Nanobody variants against a bacterial DUF960 domain-containing protein

A phenylalanine in a loop of the target, a bacterial DUF960 domain-containing protein, marked this binding site, along with a nearby leucine and a strand offering backbone hydrogen bonds. All structures and binding changes here were computed by a predictive model, not measured.

Target sequence: MEQTSRSLFPLVNIWLDETPTSFTHAFLERLDYEWMIEIVNPYPIPIMETKEFILNISIEQADGMTFSSIPIESYNIEVGNEFTIYRFHMYPPA

Starting nanobody: EVQLVESGGGLVQPGGSLRLSCAASGFTFSDNIMSWVRQAPGKGLEWVATIKQDGSDKDYVDSVQGRFTISRDNAKKSLYLQMNSLRAEDTAVYYCARFEIRRGDTVHRSFKRGQGTLVTVSS

Co-folded model of the target and the binder:
């Protein structure tokens, strides 16, 4: 079994495909081979008639660090009665 | 698990043609909307084209309309992009993408792309 380094970074600003997005809570989890961003109750979601998914995400961490237009590898949506959770997966940006 | 493997990229001169392929596995291909997306050097992902489950509905970004044709072969679990009249601005890594939507659910369930295939349009 191999241990992986991980760190959690609260987010204060998020852009989904350049659209400023509000949320209840959001954080970035950094693993050695993957970044994961979890967003609770994001709004608005930039869905157009011909494009039904999100391709890029930009973030600002609470410590002021920013990352722009990170290409998304995959994401999933969990819908509950009281909240919606988006989880994005991507390769760590260079 | 879900795998999407792109191929067919390469170096081509402006005005040339290239055909990209995507082999899909780990899901019911014919039940899924499929798309091509691309990433030009130093830029984010850009949507290129989408094809509905039975191949009847196709949509394209304006910059490739009339030059690119998306198609699928559900029996072979394969997605294709025929690219004609290529231009330097078409240079990018091209990704095959799957988007899963459940019937009766207004919330998108998942998105996945492959590792990509590089297209370079250069004289």
């Amino acid at each position: 079994m191999e241990q992986t380094s991980r760190s959690l970074f609260p987010l204060v600003n998020i852009w989904l495909d350049e659209t400023p997005t509000s949320f209840t809570h959001a954080f970035l989890e950094r693993l050695d081979y993957e970044w994961m961003i979890e967003i609770v109750n994001p709004y608005p979601i930039p869905i157009m008639e011909t494009k039904e998914f999100i391709l890029n995400i930009s973030i600002e961490q609470a410590d002021g660090m920013t990352f722009s237009s990170i290409p998304i590898e995959s994401y999933n949506i969990e819908v509950g009665n009281e909240f919606t959770i988006y989880r994005f997966h991507m390769y760590p940006p260079a | 698990e879900v795998q999407l493997v792109e191929s067919g990229g390469g170096l081509v001169q402006p005005g040339g043609s290239l055909r990209l392929s995507c082999a899909a596995s780990g899901f019911t291909f014919s039940d899924n909307i499929m798309s091509w997306v691309r990433q030009a050097p130093g830029k984010g992902l850009e949507w290129v084209a989408t094809i509905k489950q039975d191949g009847s509905d196709k949509d394209y970004v304006d910059s490739v309309q009339g030059r690119f044709t998306i198609s699928r072969d559900n029996a072979k679990k394969s997605l294709y992009l025929q690219m004609n009249s290529l231009r330097a601005e078409d240079t990018a890594v091209y990704y095959c993408a799957r988007f899963e939507i459940r019937r009766g659910d207004t919330v998108h369930r998942s998105f996945k792309r492959g590792q990509g295939t590089l297209v370079t349009v250069s004289s």

Numbering is sequential along each chain, with no antibody scheme. At the start, the binder's framework residues V37, Q39, L45 and W47 covered target loop residues K51, F53, L55 and P71. Its third binding loop, CDR3, ran along the target strand from E73 to E78.

The first design combined D59→T in CDR2 with F111→E in CDR3. D59 had no steady partner, whereas F111 lay against target L55 and I72 through Y75, pairing backbones with Y75. The complex was predicted to form far less readily. No reliable binding arrangement emerged, plausibly because a charge had entered a greasy patch, though the two effects were not separated.

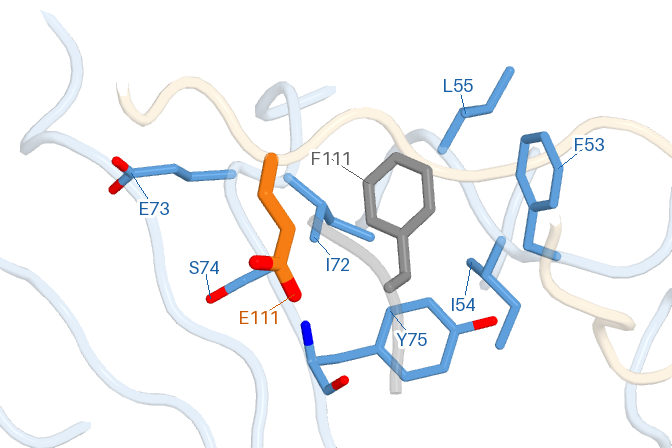
F111→E overlaid on the earlier pose near target L55, I72 and Y75, with the old side chain gray, the new one orange and target residues blue. These views use one predicted model apiece and draw its polar contacts as dashes; the text goes by what most predictions agree on, which may be fewer bonds.

The next design made F99→R and H108→Y in CDR3, where F99 rested on target F53 and H108 grazed target I77. Predicted binding was impaired. Both new side chains met those same partners, but binder R109 lost its backbone bond to target I77, and contacts with target S74 and V79 disappeared. Looser strand pairing may have been the cost.

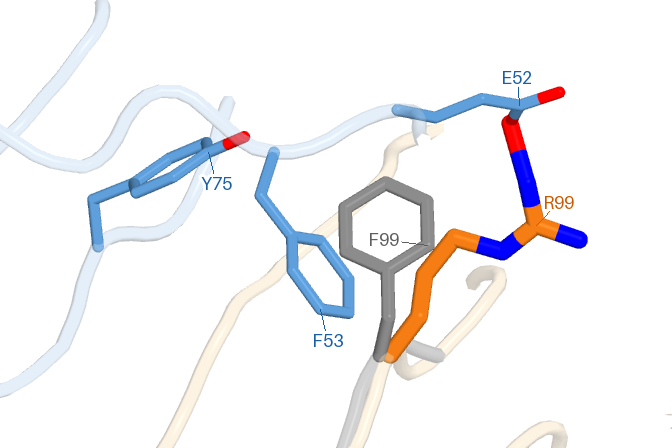
F99→R beside target E52, F53 and Y75.

F99→K alone also replaced the ring that met target F53. The model indicated that this left the interface about as strong. Lysine still lay against F53, presumably through its hydrocarbon stem, so a ring appeared dispensable, but the starting design remained the best so far.

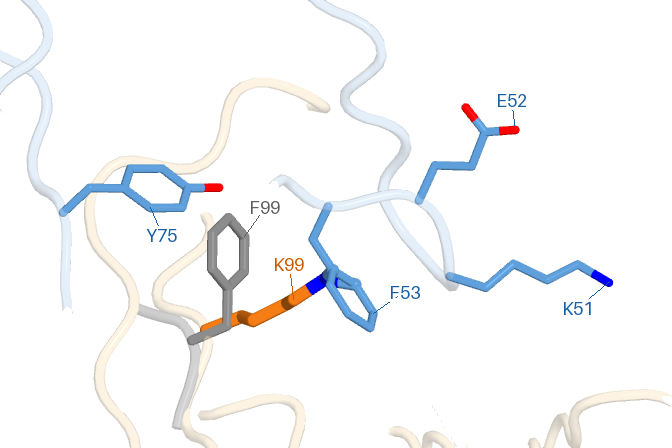
F99→K beside target K51, E52, F53 and Y75.

In CDR1, S35→Y enlarged a serine that had no steady contact. The binder was predicted to hold the target about as firmly. Tyrosine reached target F53 and binder R113 gained a salt bridge to target E73, while binder F111 lost contact with target I72, E73 and S74. Gains and losses may have cancelled.

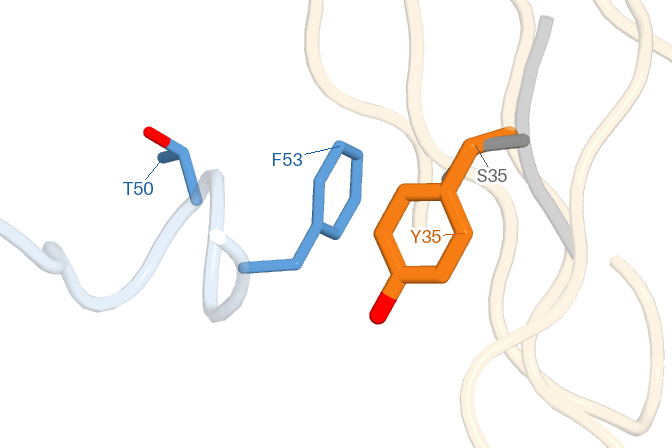
S35→Y near target T50 and F53.

F111→T shrank the side chain that spanned target L55 and the strand. With threonine installed, the nanobody was expected to be a roughly equivalent binder. Its pose shifted: T111 met target F53 and paired backbones with E73 instead of Y75, while binder V107 took over the bond to target I77. Sliding along the strand apparently compensated for the missing ring.

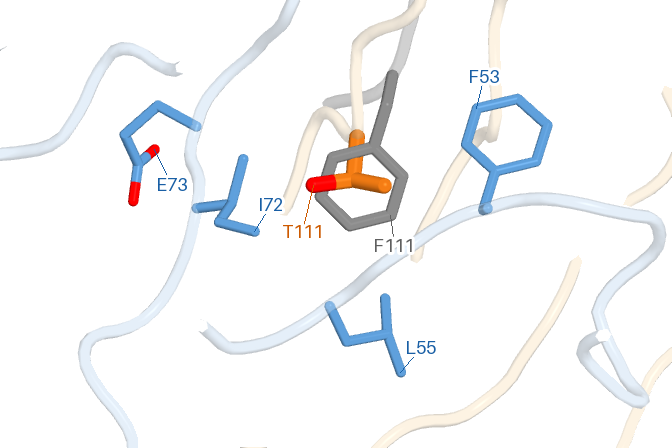
F111→T near target F53, L55 and E73, with the old binder overlaid on the new pose.

R109→T and S110→N changed CDR3 neighbours, the former backbone-bonded to target I77 and the latter resting on target N76. The modelled complex formed about as readily. T109 kept the bond, which needs no particular side chain, and leaned on I77, while N110 only brushed target Y75 and N76.

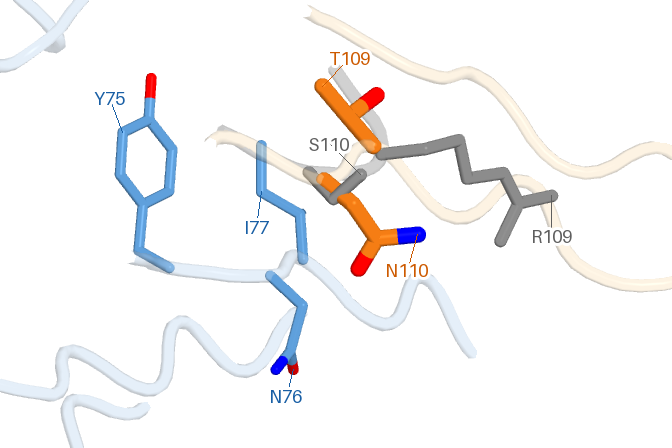
R109→T and S110→N along target Y75, N76 and I77.

F111→N put a small amide in place of the ring lying on target L55 and the strand. Predicted binding was severely impaired, and the model could not place the binder with confidence. Asparagine lacks even threonine's methyl group, so this position probably needed some nonpolar surface.

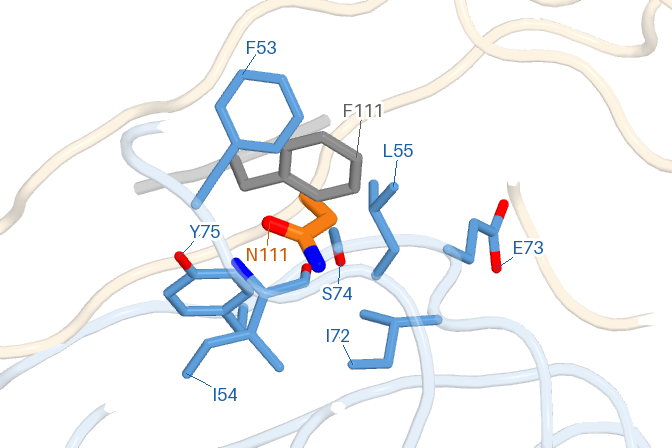
F111→N overlaid on the earlier pose near target L55, I72 and Y75.

D59→I made a CDR2 position without a steady partner hydrophobic. According to the model, it weakened the interface. Isoleucine did reach target T50, so contacts alone did not explain the loss; removing a negative charge near target K51 may have mattered.

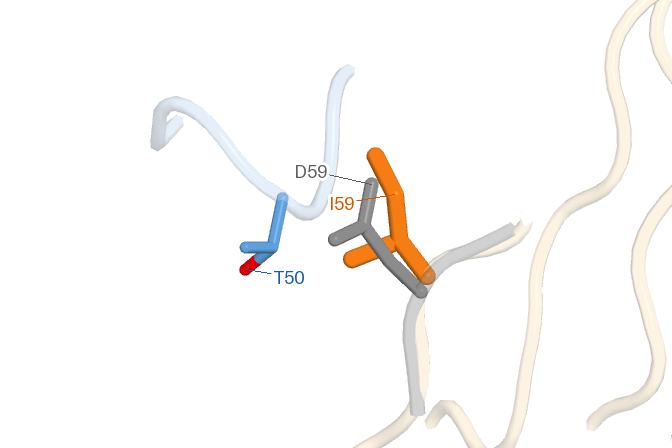
D59→I beside target T50.

Still on the starting design, R103→Y and R109→K replaced two CDR3 arginines. R103 had no lasting contact, and R109 paired backbones with target I77. The model predicted a stronger interface, making this the best design so far, and both replacements were carried forward. K109 kept the bond and also settled against I77, whereas Y103 found no partner. That packing may have helped, but T109 had made it too without a gain, and neither replacement was tested alone.

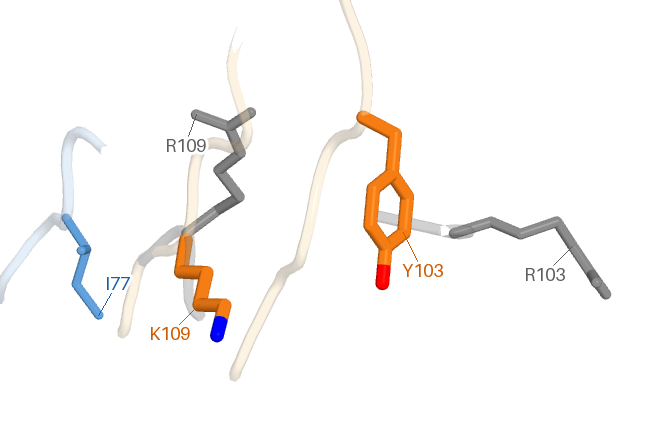
R109→K and R103→Y, shown with target I77.

V107→S and F111→R came next, both in CDR3. V107 now paired backbones with target V79, and F111 touched target F53 as well as its earlier partners. Following these replacements, computed binding was greatly reduced. The pose shifted, with S107 bonding to target I77 and R111 to target I72 and E73. Although R111 still touched target L55, framework contacts with L55 and P71 were lost. A charge beside that leucine was a likely burden, though not an isolated one.

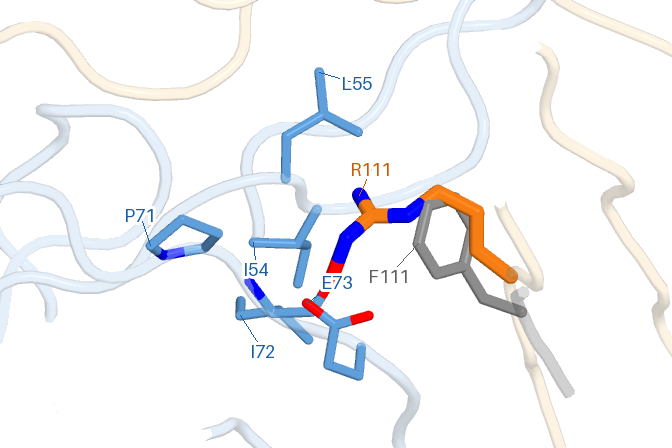
F111→R near target L55, I72 and E73, with the old binder overlaid on the new pose.

Another CDR3 design paired H108→L with K112→Y. H108 skimmed target I77, while K112 formed a salt bridge with target E73 and touched S74. The modelled binder held the target less firmly. L108 reached target E78, but Y112 hardly met E73 or S74, suggesting that the lost charge pair outweighed the new contact.

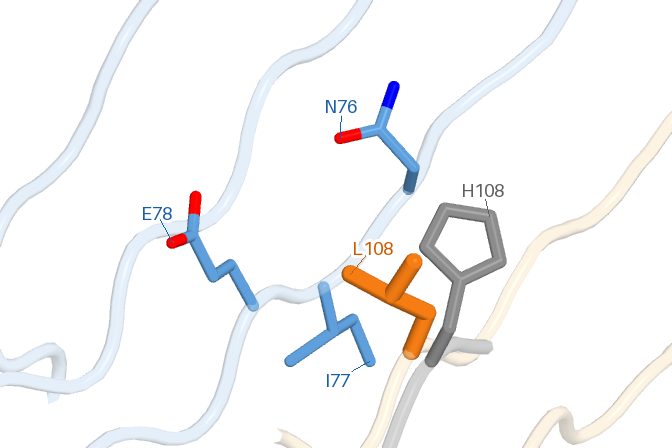
H108→L beside target N76, I77 and E78.

S35→A removed the hydroxyl from a CDR1 serine that by now touched target F53. With alanine installed, the nanobody was predicted to be a superior binder, and the replacement joined the best design so far. A35 kept that contact, and binder T106 gained one with target G80. A methyl group probably suited the aromatic ring without the rearrangement seen with bulky tyrosine.

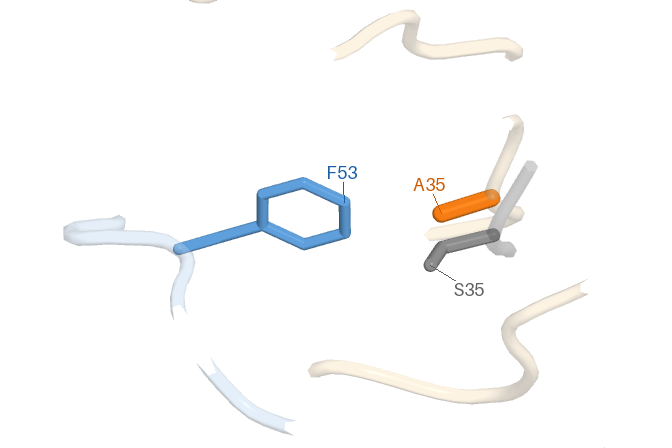
S35→A beside target F53.

T106→W enlarged the CDR3 residue lying against target V79 and G80. The complex was expected to form less readily. Tryptophan retained only V79, and binder V107 lost its backbone bond to that residue, as though the large ring had pushed the chains apart.

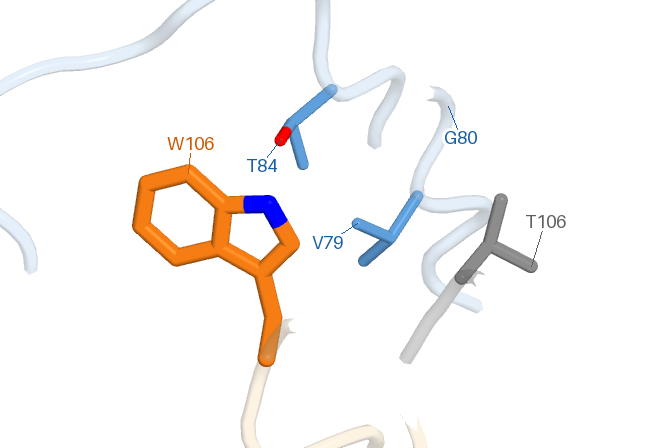
T106→W near target V79, G80 and T84, with the old binder overlaid on the new pose.

F99→Y and S110→Y altered the residues touching target F53 and N76, respectively. Binding under this pair was impaired in the prediction. Both tyrosines kept those partners, but binder V107 and K109 lost their backbone bonds to target V79 and I77. Added bulk from either may have disturbed the pairing.

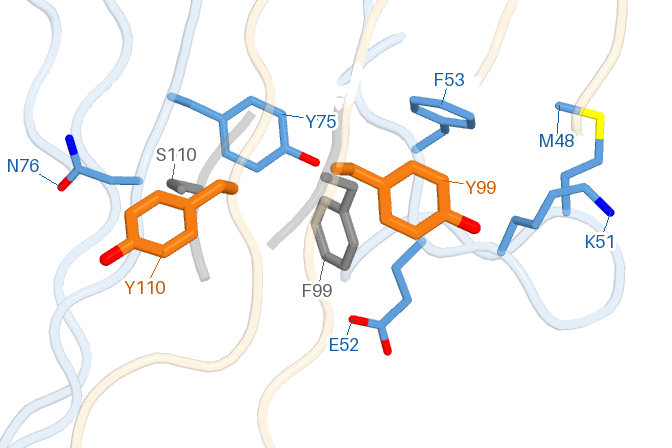
F99→Y and S110→Y near target F53, Y75 and N76.

I33→L in CDR1 and D105→F in CDR3 changed residues that only brushed target F53 and N81, respectively. In the model, they left the interface about as strong, and neither was kept. L33 met F53 more fully and F105 had no steady partner, so extra contact with that ring was apparently no guarantee of a gain.

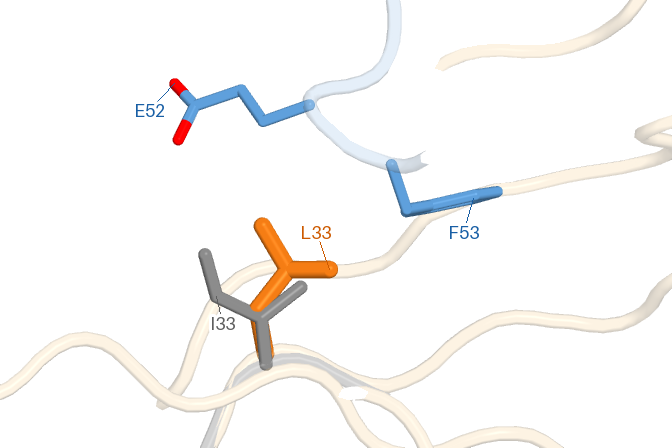
I33→L beside target E52 and F53.

I33→T was then combined with F111→L. I33 grazed target F53, while F111 spanned target F53, L55 and I72 through Y75. Following these replacements, predicted binding was enhanced, and both entered the best design so far. T33 made no steady contact. L111 touched F53 and paired backbones with target E73, as the pose shifted to bond binder V107 to target I77 and binder K109 to target E52. Leucine may have suited the shifted arrangement by being compact and nonpolar, although its share of the gain was not isolated.

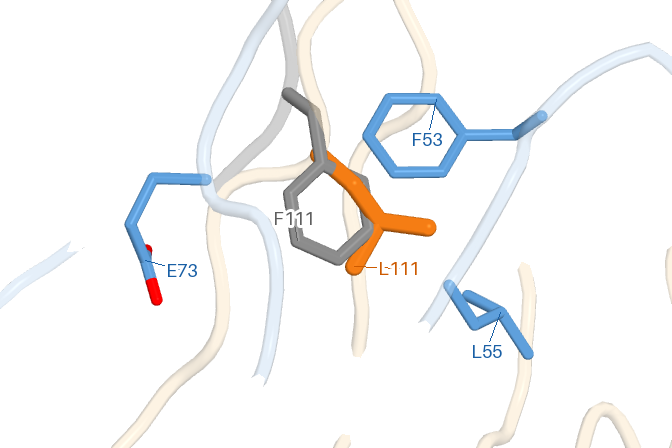
F111→L near target F53, L55 and E73, with the old binder overlaid on the new pose.

F99→T and L111→K replaced two residues resting on target F53; F99 also touched target E52, and L111 bonded to target E73. The binder was predicted to hold the target far less firmly. No dependable pose was found, perhaps because the pair stripped nonpolar cover from F53 and put a charge beside it.

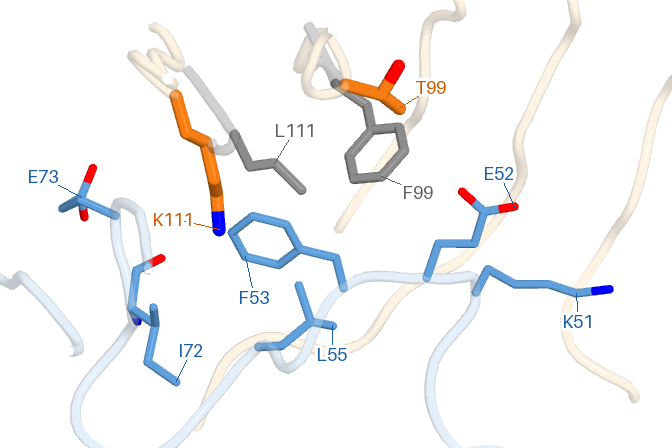
F99→T and L111→K overlaid on the earlier pose near target E52, F53 and E73.

The best design overall carried I33→T, S35→A, R103→Y, R109→K and F111→L. Its interface was modelled with confidence, and its predicted binding was far better than that of the start.

Final sequence: EVQLVESGGGLVQPGGSLRLSCAASGFTFSDNTMAWVRQAPGKGLEWVATIKQDGSDKDYVDSVQGRFTISRDNAKKSLYLQMNSLRAEDTAVYYCARFEIRYGDTVHKSLKRGQGTLVTVSS

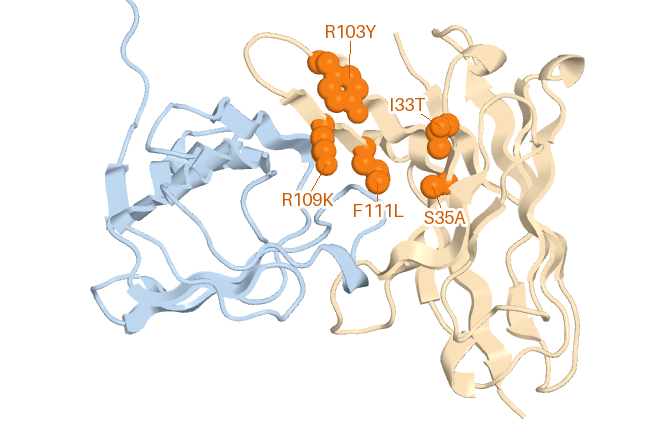
The whole final complex, with the target pale blue, the binder pale orange and side chains that differ from the start as orange spheres.

Taken together, the predictions favored a binder that paired CDR3 with the target strand while covering target F53 and L55. In the best design, binder V107, K109 and L111 made backbone bonds to target I77, Y75 and E73. Binder F99, K109 and L111 surrounded target F53, framework L45 and W47 covered target L55, and binder D59 and R113 formed salt bridges with target K51 and E73.

On the binder, the predictions favored leucine or phenylalanine at 111, with threonine tolerated, along with alanine at 35, aspartate at 59, and phenylalanine or lysine's long stem at 99. They disfavored asparagine at 111, isoleucine at 59 and tryptophan at 106. On the less certain evidence of paired replacements, they also argued against a charge at 111 and against tyrosines along the strand at 108, 110 and 112.